Side-chain changes in a minibinder against a helicase and RNase D protein

The starting design was an 80-residue helical minibinder, set against a helicase- and RNase D-containing protein, possibly just one domain of it, from Candidatus Magnetomorum sp. HK-1.

Target sequence: MSIQYKFFWISPDNSHHMETELNQFLNSIQVISVDRKFVTNGSKSQFCIIIEYMSKQSPEKQSNTAKRIDYREVLSPEDFSLYATIRDWRKETAKKNGLQLYSILNNEQMANIAQNKITTKEGLQTVDGFGKTRMENYGDDIIKIVKKAIGSKKEQLRLTG

Starting binder: NDDWYTEEEEADEANQRRFKRVMKLILRAIIETIIEEFGANAEEQRRLYAILDGFGGDADDALSKLFAEMERIKERLRRQ

Computed backbone of the complex, before any changes:
């Protein structure tokens, strides 16, 4: 009764913007199956992704709890301070742009960045799941945040010893 | 002074898990198609599946990598 089909055409020409479109569609529905059809047009290749779906069920049925880490308990106080700063920036950025938090950074990525004091794009490339699109959109902002925090902490902690 | 783990973040993590699950299905479908249509060799198949295995949420980047591999395979076939 509520089973429907959605077609997504994916090709090299349009792959840069597909995440936003797919994310918006997938969040409003429940996927039943994914199928595909390959189409060539001259030297260009296209993938027709066929998504069988239905209206999203009651929010109660979507509830699923996985174990999550309380980074306040796992991270050192210094690392957690940096983590919290990145988390606040993520929240503001997501609100400003109408995005899901994970579309910017997930919690594990923020912890990794804070623990390793990542201040270069090469370092960010090592963060699992942080690809080129994330780098282009957020890399400079993240590096600026970490560099500022390290500069301040380094100066204040120089007196230990 | 309550939990740093908010209800918003809990819902966001659930949404991320759902997005990643479905996106992996899409990426796998594309990989299988590339292998079938172009007869990818064992090394090419390993590189394609490595992109899927390394997928952590940046779908546009993953798709870009898959299509770069696809073009590389197509070029190899032209030389045959």
């Amino acid at each position: 009764m509520s089973i429907q089909y959605k077609f997504f055409w994916i090709s090299p020409d349009n792959s840069h913007h597909m995440e936003t479109e797919l994310n918006q569609f997938l969040n409003s529905i429940q996927v039943i199956s994914v199928d595909r059809k390959f189409v060539t047009n001259g030297s260009k290749s296209q993938f027709c992704i066929i998504i069988e779906y239905m209206s999203k069920q009651s929010p109660e049925k979507q509830s699923n709890t996985a174990k999550r880490i309380d980074y306040r308990e796992v991270l050192s106080p210094e690392d957690f301070s940096l983590y919290a700063t990145i988390r606040d920036w993520r929240k503001e950025t997501a609100k400003k742009n109408g995005l899901q938090l994970y579309s910017i950074l997930n919690n594990e990525q923020m912890a990794n960045i804070a623990q390793n004091k990542i201040t270069t794009k090469e370092g960010l490339q090592t963060v699992d799941g942080f690809g080129k699109t994330r780098m282009e959109n957020y890399g400079d902002d993240i590096i600026k945040i970490v560099k500022k925090a390290i500069g301040s902490k380094k100066e204040q902690l120089r007196l230990t010893g | 002074n309550d939990d740093w783990y908010t209800e918003e973040e809990e819902a966001d993590e659930a949404n991320q898990r759902r997005f990643k699950r479905v996106m992996k299905l899409i990426l796998r479908a594309i990989i299988e198609t590339i292998i079938e249509e172009f007869g990818a060799n064992a090394e090419e198949q390993r590189r394609l599946y490595a992109i899927l295995d390394g997928f952590g949420g940046d779908a546009d980047d993953a798709l870009s990598k898959l299509f770069a591999e696809m073009e590389r395979i197509k070029e190899r076939l032209r030389r045959q």

The binder's long first helix began beside target Arg87, Arg90 and Tyr102, then ran past Leu26 to a sheet bearing Arg36, Phe38 and Phe47. The loop before its third helix met target residues 131 to 134, and that helix lay against target Ile10, Ser15 and Met18. All structures and binding effects here came from a structure prediction model, so they are plausible estimates rather than measurements. Mutations always refer to the binder, and each mutant was compared with the best design so far, the working design.

1. The complex with Asp12Gln was predicted to be about as tight as the starting one. In the first helix, Asp12 had hydrogen-bonded to the backbone of target Leu101 and Tyr102. Glutamine kept the Leu101 bond and added one to target Gln100, suggesting that a neutral polar group could serve. The working design retained Asp12.

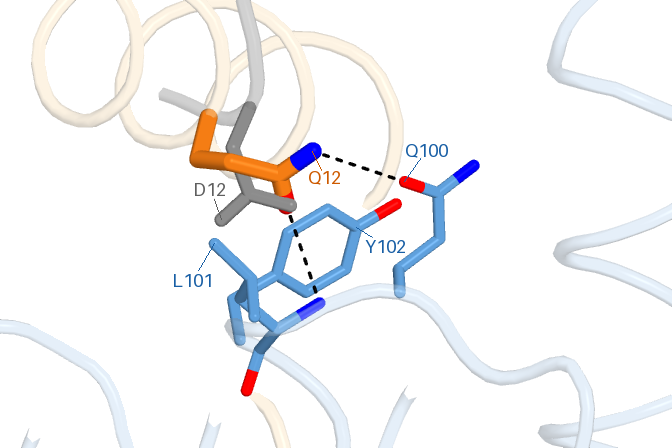
Asp12Gln beside target Gln100, Leu101 and Tyr102, with the old side chain gray, the new one orange and target residues blue. The close-ups each come from a single predicted structure, whose polar contacts are dashed; the text counts only contacts that most of the models share.

2. Glu10Val+Asp60Met was a predicted setback for binding. Valine gained a contact with target Arg68. Early in the third helix, however, methionine gave up Asp60's hydrogen bonds to the backbone of target Met18 and Glu19. That loss may have outweighed relief from the nearby Glu19 charge, though neither mutation was tested alone.

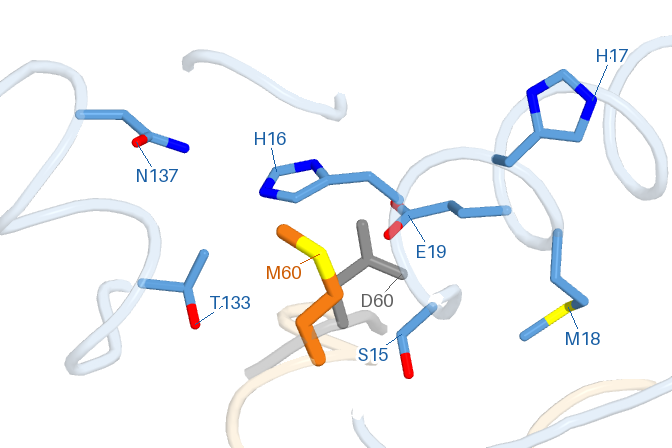
Asp60Met near target Ser15, His16, Met18, Glu19 and Thr133.

3. With Asp12Met, the binder was expected to bind far less avidly, and no reliable complex emerged. Methionine cannot reproduce the backbone hydrogen bonds made by aspartate or glutamine, so this site probably needed a polar tip.

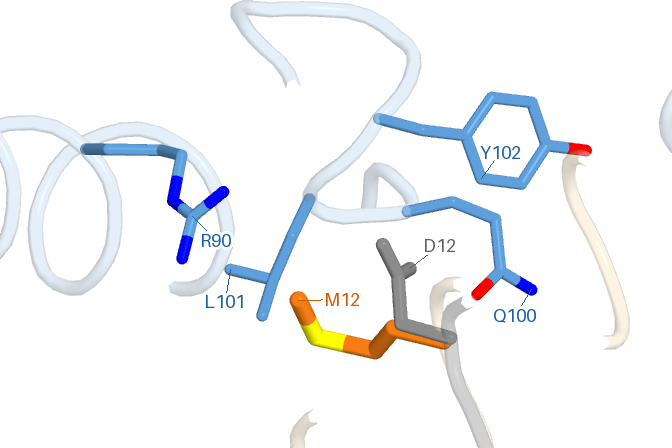
Asp12Met laid onto the earlier design's pose, near target Arg90, Gln100, Leu101 and Tyr102.

4. For predicted binding, Glu32Asn was inconsequential, and it was not kept. Glu32, in the first helix, had formed a salt bridge with target Arg36, whereas asparagine made no lasting contact. The bridge seemed dispensable, perhaps because binder Thr33 and Glu36 also engaged that arginine.

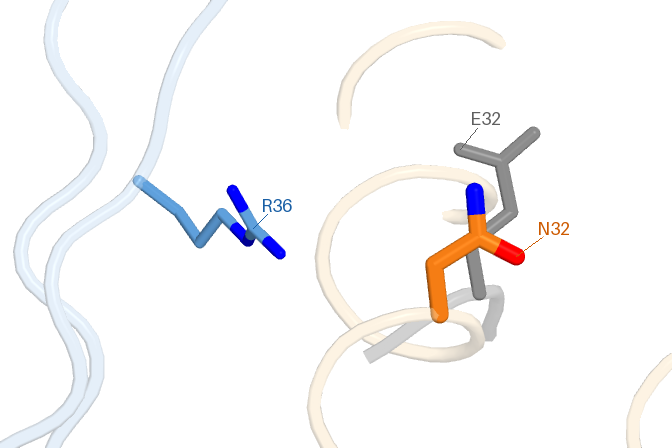
Glu32Asn beside target Arg36.

5. When Glu13Leu+Asp60Gln was applied, predicted binding fell sharply, leaving no dependable binding mode. Leucine could not replace Glu13's hydrogen bond to target Asn107, and the longer glutamine may have fitted Asp60's backbone site poorly. Either could have been responsible.

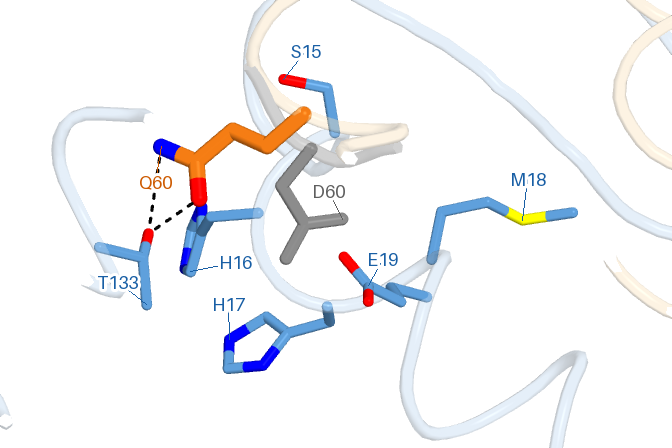
Asp60Gln near target His16, Met18, Glu19 and Thr133.

6. The Ile26Gln+Gly54Glu mutant performed far worse than the working design in prediction, and could not be placed with confidence. Ile26, midway along the first helix, had rested against target Leu22 and Ile49, while Gly54 in the second helix only grazed target Asp128. A polar amide in a hydrophobic patch, or an acid beside an acid, might explain the result.

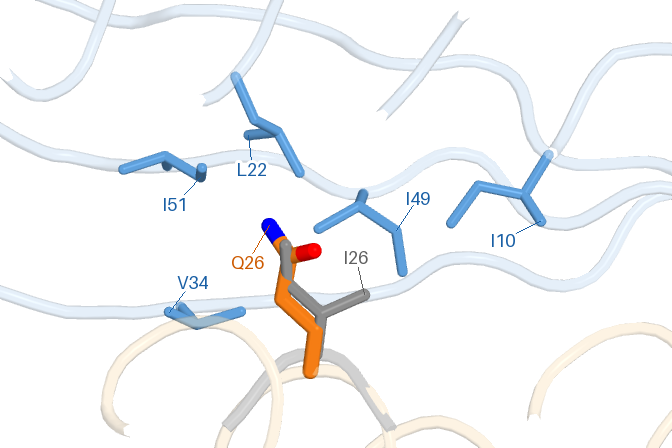
Ile26Gln among target Ile10, Leu22, Val34, Ile49 and Ile51.

7. The complex with Glu9Ala+Phe19Met was modelled as looser, and the binder shifted position. Alanine abandoned Glu9's salt bridges with target Arg87 and Arg90. Further along the first helix, methionine touched target Asn23 and Leu26 but lost the aromatic ring's contacts with Glu19 and Tyr102. Both losses were plausible causes.

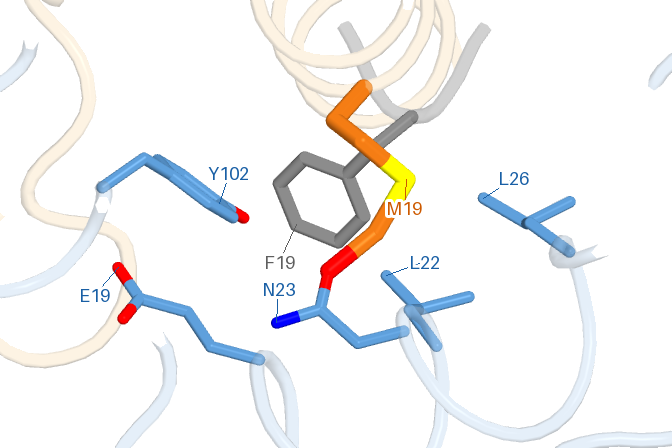
Phe19Met among target Glu19, Leu22, Asn23, Leu26 and Tyr102.

8. Glu9Tyr+Gln16Val was a large predicted setback, with no trustworthy placement. Tyrosine removed the charge that paired with target Arg87 and Arg90, and valine shortened a side chain that had reached target Tyr102 and Asn106. Suspicion again fell on losing the acid at position 9, without proof.

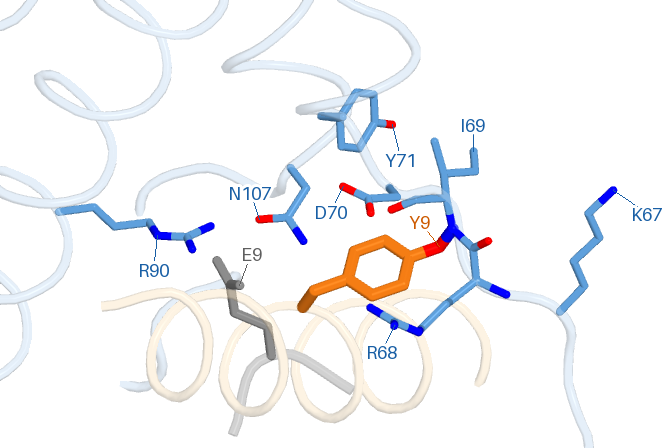
Glu9Tyr near target Arg68, Asp70, Tyr71, Arg90 and Asn107.

9. With Val22Ile+Ile30Val, the binder was expected to bind less avidly. Both first-helix positions kept their partners, target Leu26 and Val31 for residue 22 and target Phe47 for residue 30. Binder Asp58 and Met70 lost some contacts elsewhere, but the local contacts did not explain the decline.

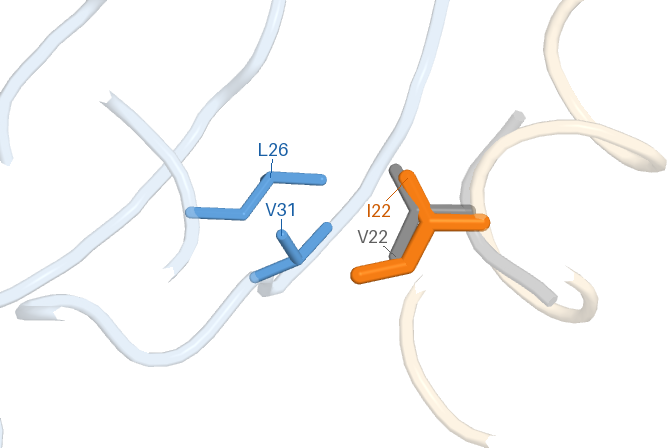
Val22Ile beside target Leu26 and Val31.

10. For predicted binding, Glu9Arg+Leu63Tyr was very harmful, and the model settled on no credible complex. Arginine at position 9 would have faced target Arg87 and Arg90, inviting repulsion. Tyrosine may also have been too bulky for the third-helix site where Leu63 met target Ile10, Ser15 and Met18.

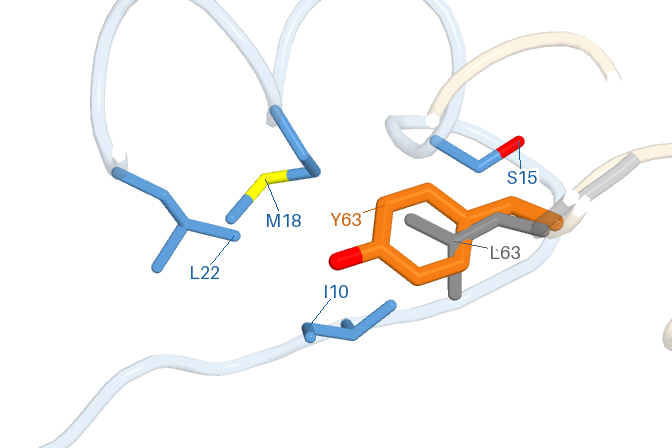
Leu63Tyr laid onto the earlier design's pose, near target Ile10, Ser15, Met18 and Leu22.

11. When Asp12Ala+Asp58Asn was applied, computed binding dropped steeply and the binder's position became uncertain. Alanine, like methionine, lacked a polar tip for position 12. Asp58, in the loop, had bonded to the backbone of target Gly131, Thr133 and Arg134 and paired with Arg134's charge. Asparagine could not form that salt bridge, though its share of the decline remained unknown.

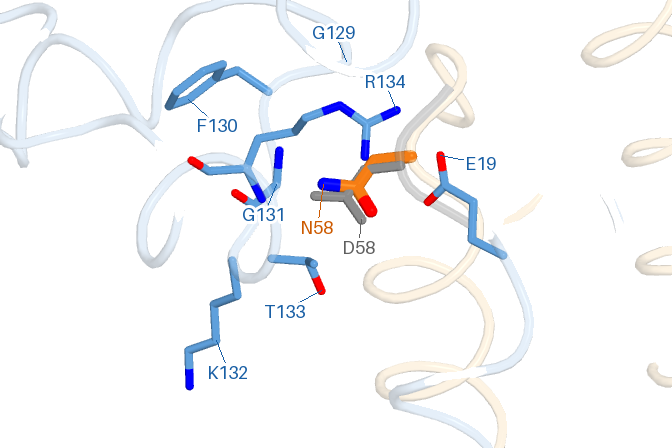
Asp58Asn laid onto the earlier design's pose, near target Glu19, Gly131, Thr133 and Arg134.

12. The Glu9Asp+Thr33Glu mutant performed on par with the working design in prediction and was not adopted. Aspartate preserved the salt bridges with target Arg87 and Arg90, supporting the idea that charge mattered more than length there. Late in the first helix, Glu33 exchanged threonine's hydrogen bond to target Arg36 for a salt bridge. Binder Glu13 meanwhile lost its bond to target Asn107, so gains and losses may have cancelled.

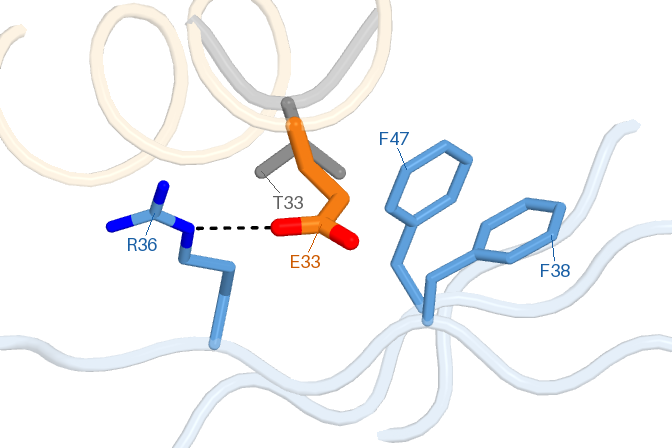
Thr33Glu beside target Arg36, Phe38 and Phe47.

13. The complex with Ile30Met was predicted to be tighter. Isoleucine had contacted target Phe47, and methionine reached Ile49 as well. A longer, flexible hydrophobic chain probably fitted this face of the sheet better, consistent with the decline of the mutant carrying the shorter valine. Met30 entered the working design.

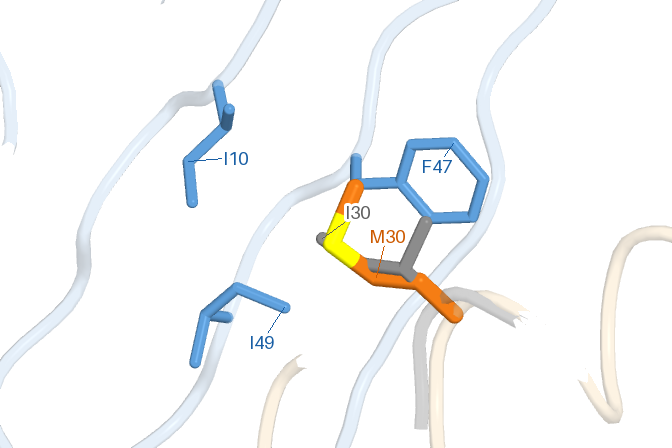
Ile30Met beside target Ile10, Phe47 and Ile49.

14. Ala14Arg+Thr33Asp was a predicted improvement. In the first helix, Ala14 had made no stable contact, and arginine only brushed target Glu60. Asp33 replaced the hydrogen bond to target Arg36 with a salt bridge while staying against Phe38 and Phe47. Since glutamate had also made that bridge without a net gain, the shorter acid may have fitted better, or Arg14 may have helped. Both mutations were carried forward.

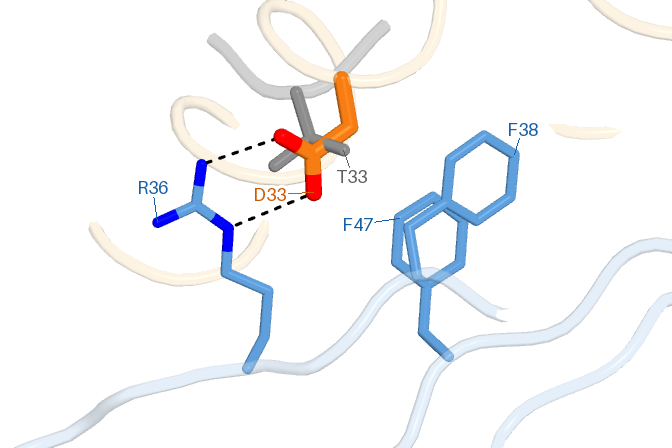
Thr33Asp beside target Arg36, Phe38 and Phe47.

15. With Glu10Lys+Asp33Gln, the binder was expected to bind less avidly. In the working design, Glu10 now formed a salt bridge with target Arg68, and lysine put a like charge there instead. Gln33 reduced the salt bridge with target Arg36 to a hydrogen bond. Losing either charge pair could have accounted for the decline.

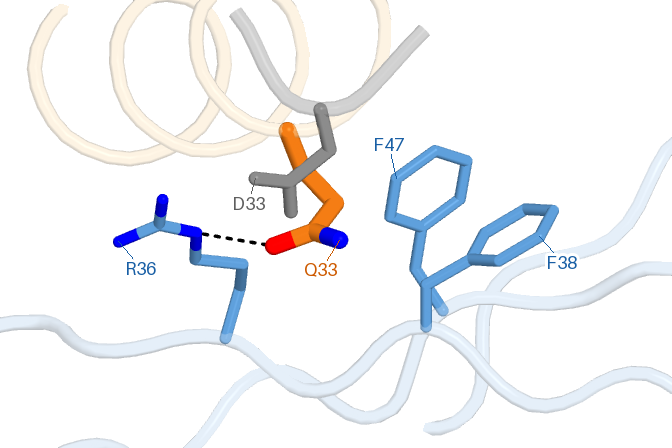
Asp33Gln beside target Arg36, Phe38 and Phe47.

16. For predicted binding, Glu13Ala+Leu63Gln was severely harmful, yielding no convincing arrangement. Alanine removed the side chain that bonded to target Asn107, and glutamine brought a polar group to Leu63's site against target Ile10 and Met18. Both positions had figured in earlier steep declines, but always with a second mutation.

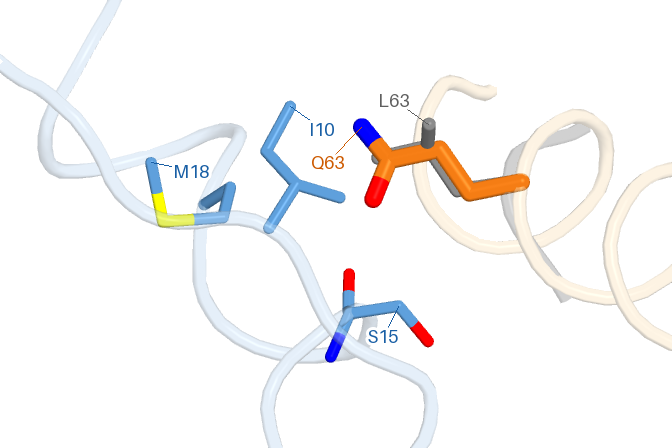
Leu63Gln near target Ile10, Ser15 and Met18.

17. When Arg18Leu+Gly57Glu was applied, modelled binding went down. Arg18, in the first helix, had hydrogen-bonded to the backbone of target Leu26 and Ile29, whereas leucine scarcely reached Leu26. In the loop, Glu57 kept glycine's backbone bond to target Arg134 and added a bond to Asn106. The lost arginine bonds, or strain from replacing a loop glycine, may have outweighed that gain.

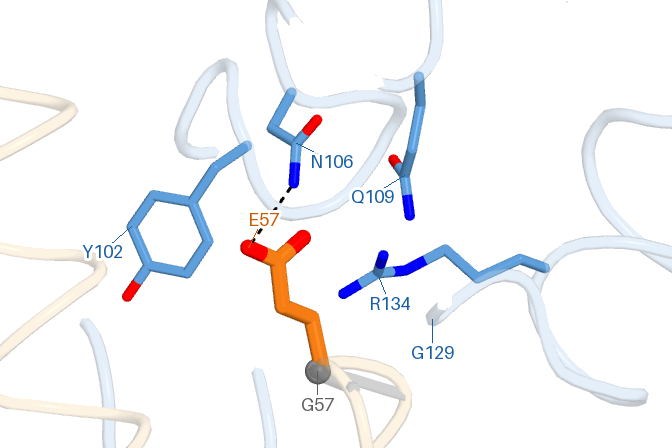
Gly57Glu near target Tyr102, Asn106, Gly129 and Arg134.

18. The Gln16Glu+Ala29Leu mutant performed better than the working design in prediction. Glu16 stayed against target Tyr102 and Asn106 and added a hydrogen bond to the latter. Further along the first helix, Ala29 had touched only target Arg36, while leucine extended across Val34 and Asp35 too. Broader packing and the added bond were both plausible contributors, and both mutations were kept.

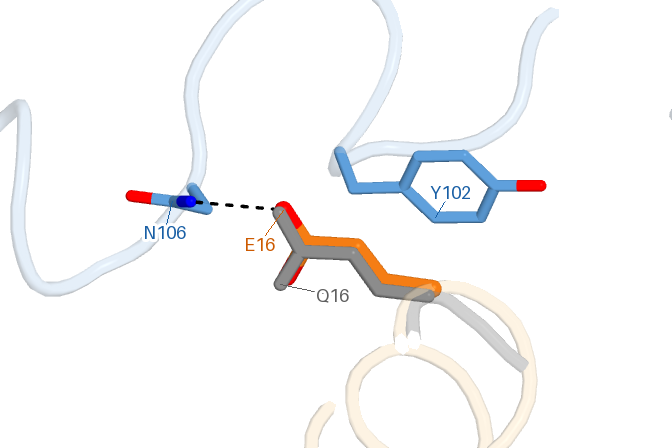
Gln16Glu beside target Tyr102 and Asn106.

The best design overall carried Ala14Arg+Gln16Glu+Ala29Leu+Ile30Met+Thr33Asp. It had a confidently modelled interface and was predicted to bind far better than the starting design. In this model, binder Arg14 hydrogen-bonded to target Gln62, and Met30 retained its contact with target Phe47 but not Ile49.

Final binder: NDDWYTEEEEADERNERRFKRVMKLILRLMIEDIIEEFGANAEEQRRLYAILDGFGGDADDALSKLFAEMERIKERLRRQ

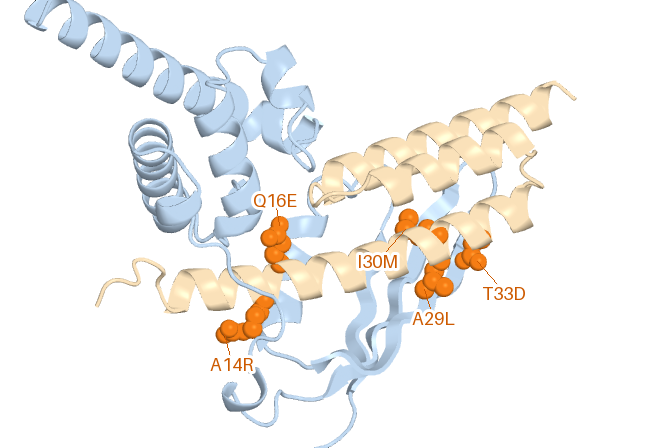
The whole final complex, with the target pale blue, the binder pale orange and side chains that differ from the start as orange spheres.

Taken together, the predictions favored a binder that answered the target's arginines with acids: position 9 facing Arg87 and Arg90, Glu10 facing Arg68, Asp33 facing Arg36 and Asp58 facing Arg134. They also favored polar groups against exposed target backbone, with aspartate or glutamine at binder position 12 and aspartate at 60. Binder Glu13 and Glu16 supplied hydrogen bonds to target Asn107 and Asn106.

The packing sites favored hydrophobic side chains of suitable size. Binder Phe19 lay against target Tyr102, Ile26 against Ile49, Leu29 along Val34 to Arg36, Met30 on Phe47, and Leu63 against Ile10 and Met18.

The predictions argued against nonpolar residues at binder position 12, loss or reversal of charge at 9, polar replacements at 26 or 63, and a large aromatic at 63. The evidence was most direct for positions 12 and 30, and for the dispensability of Glu32, because these were changed singly. The other preferences were inferred from paired mutations.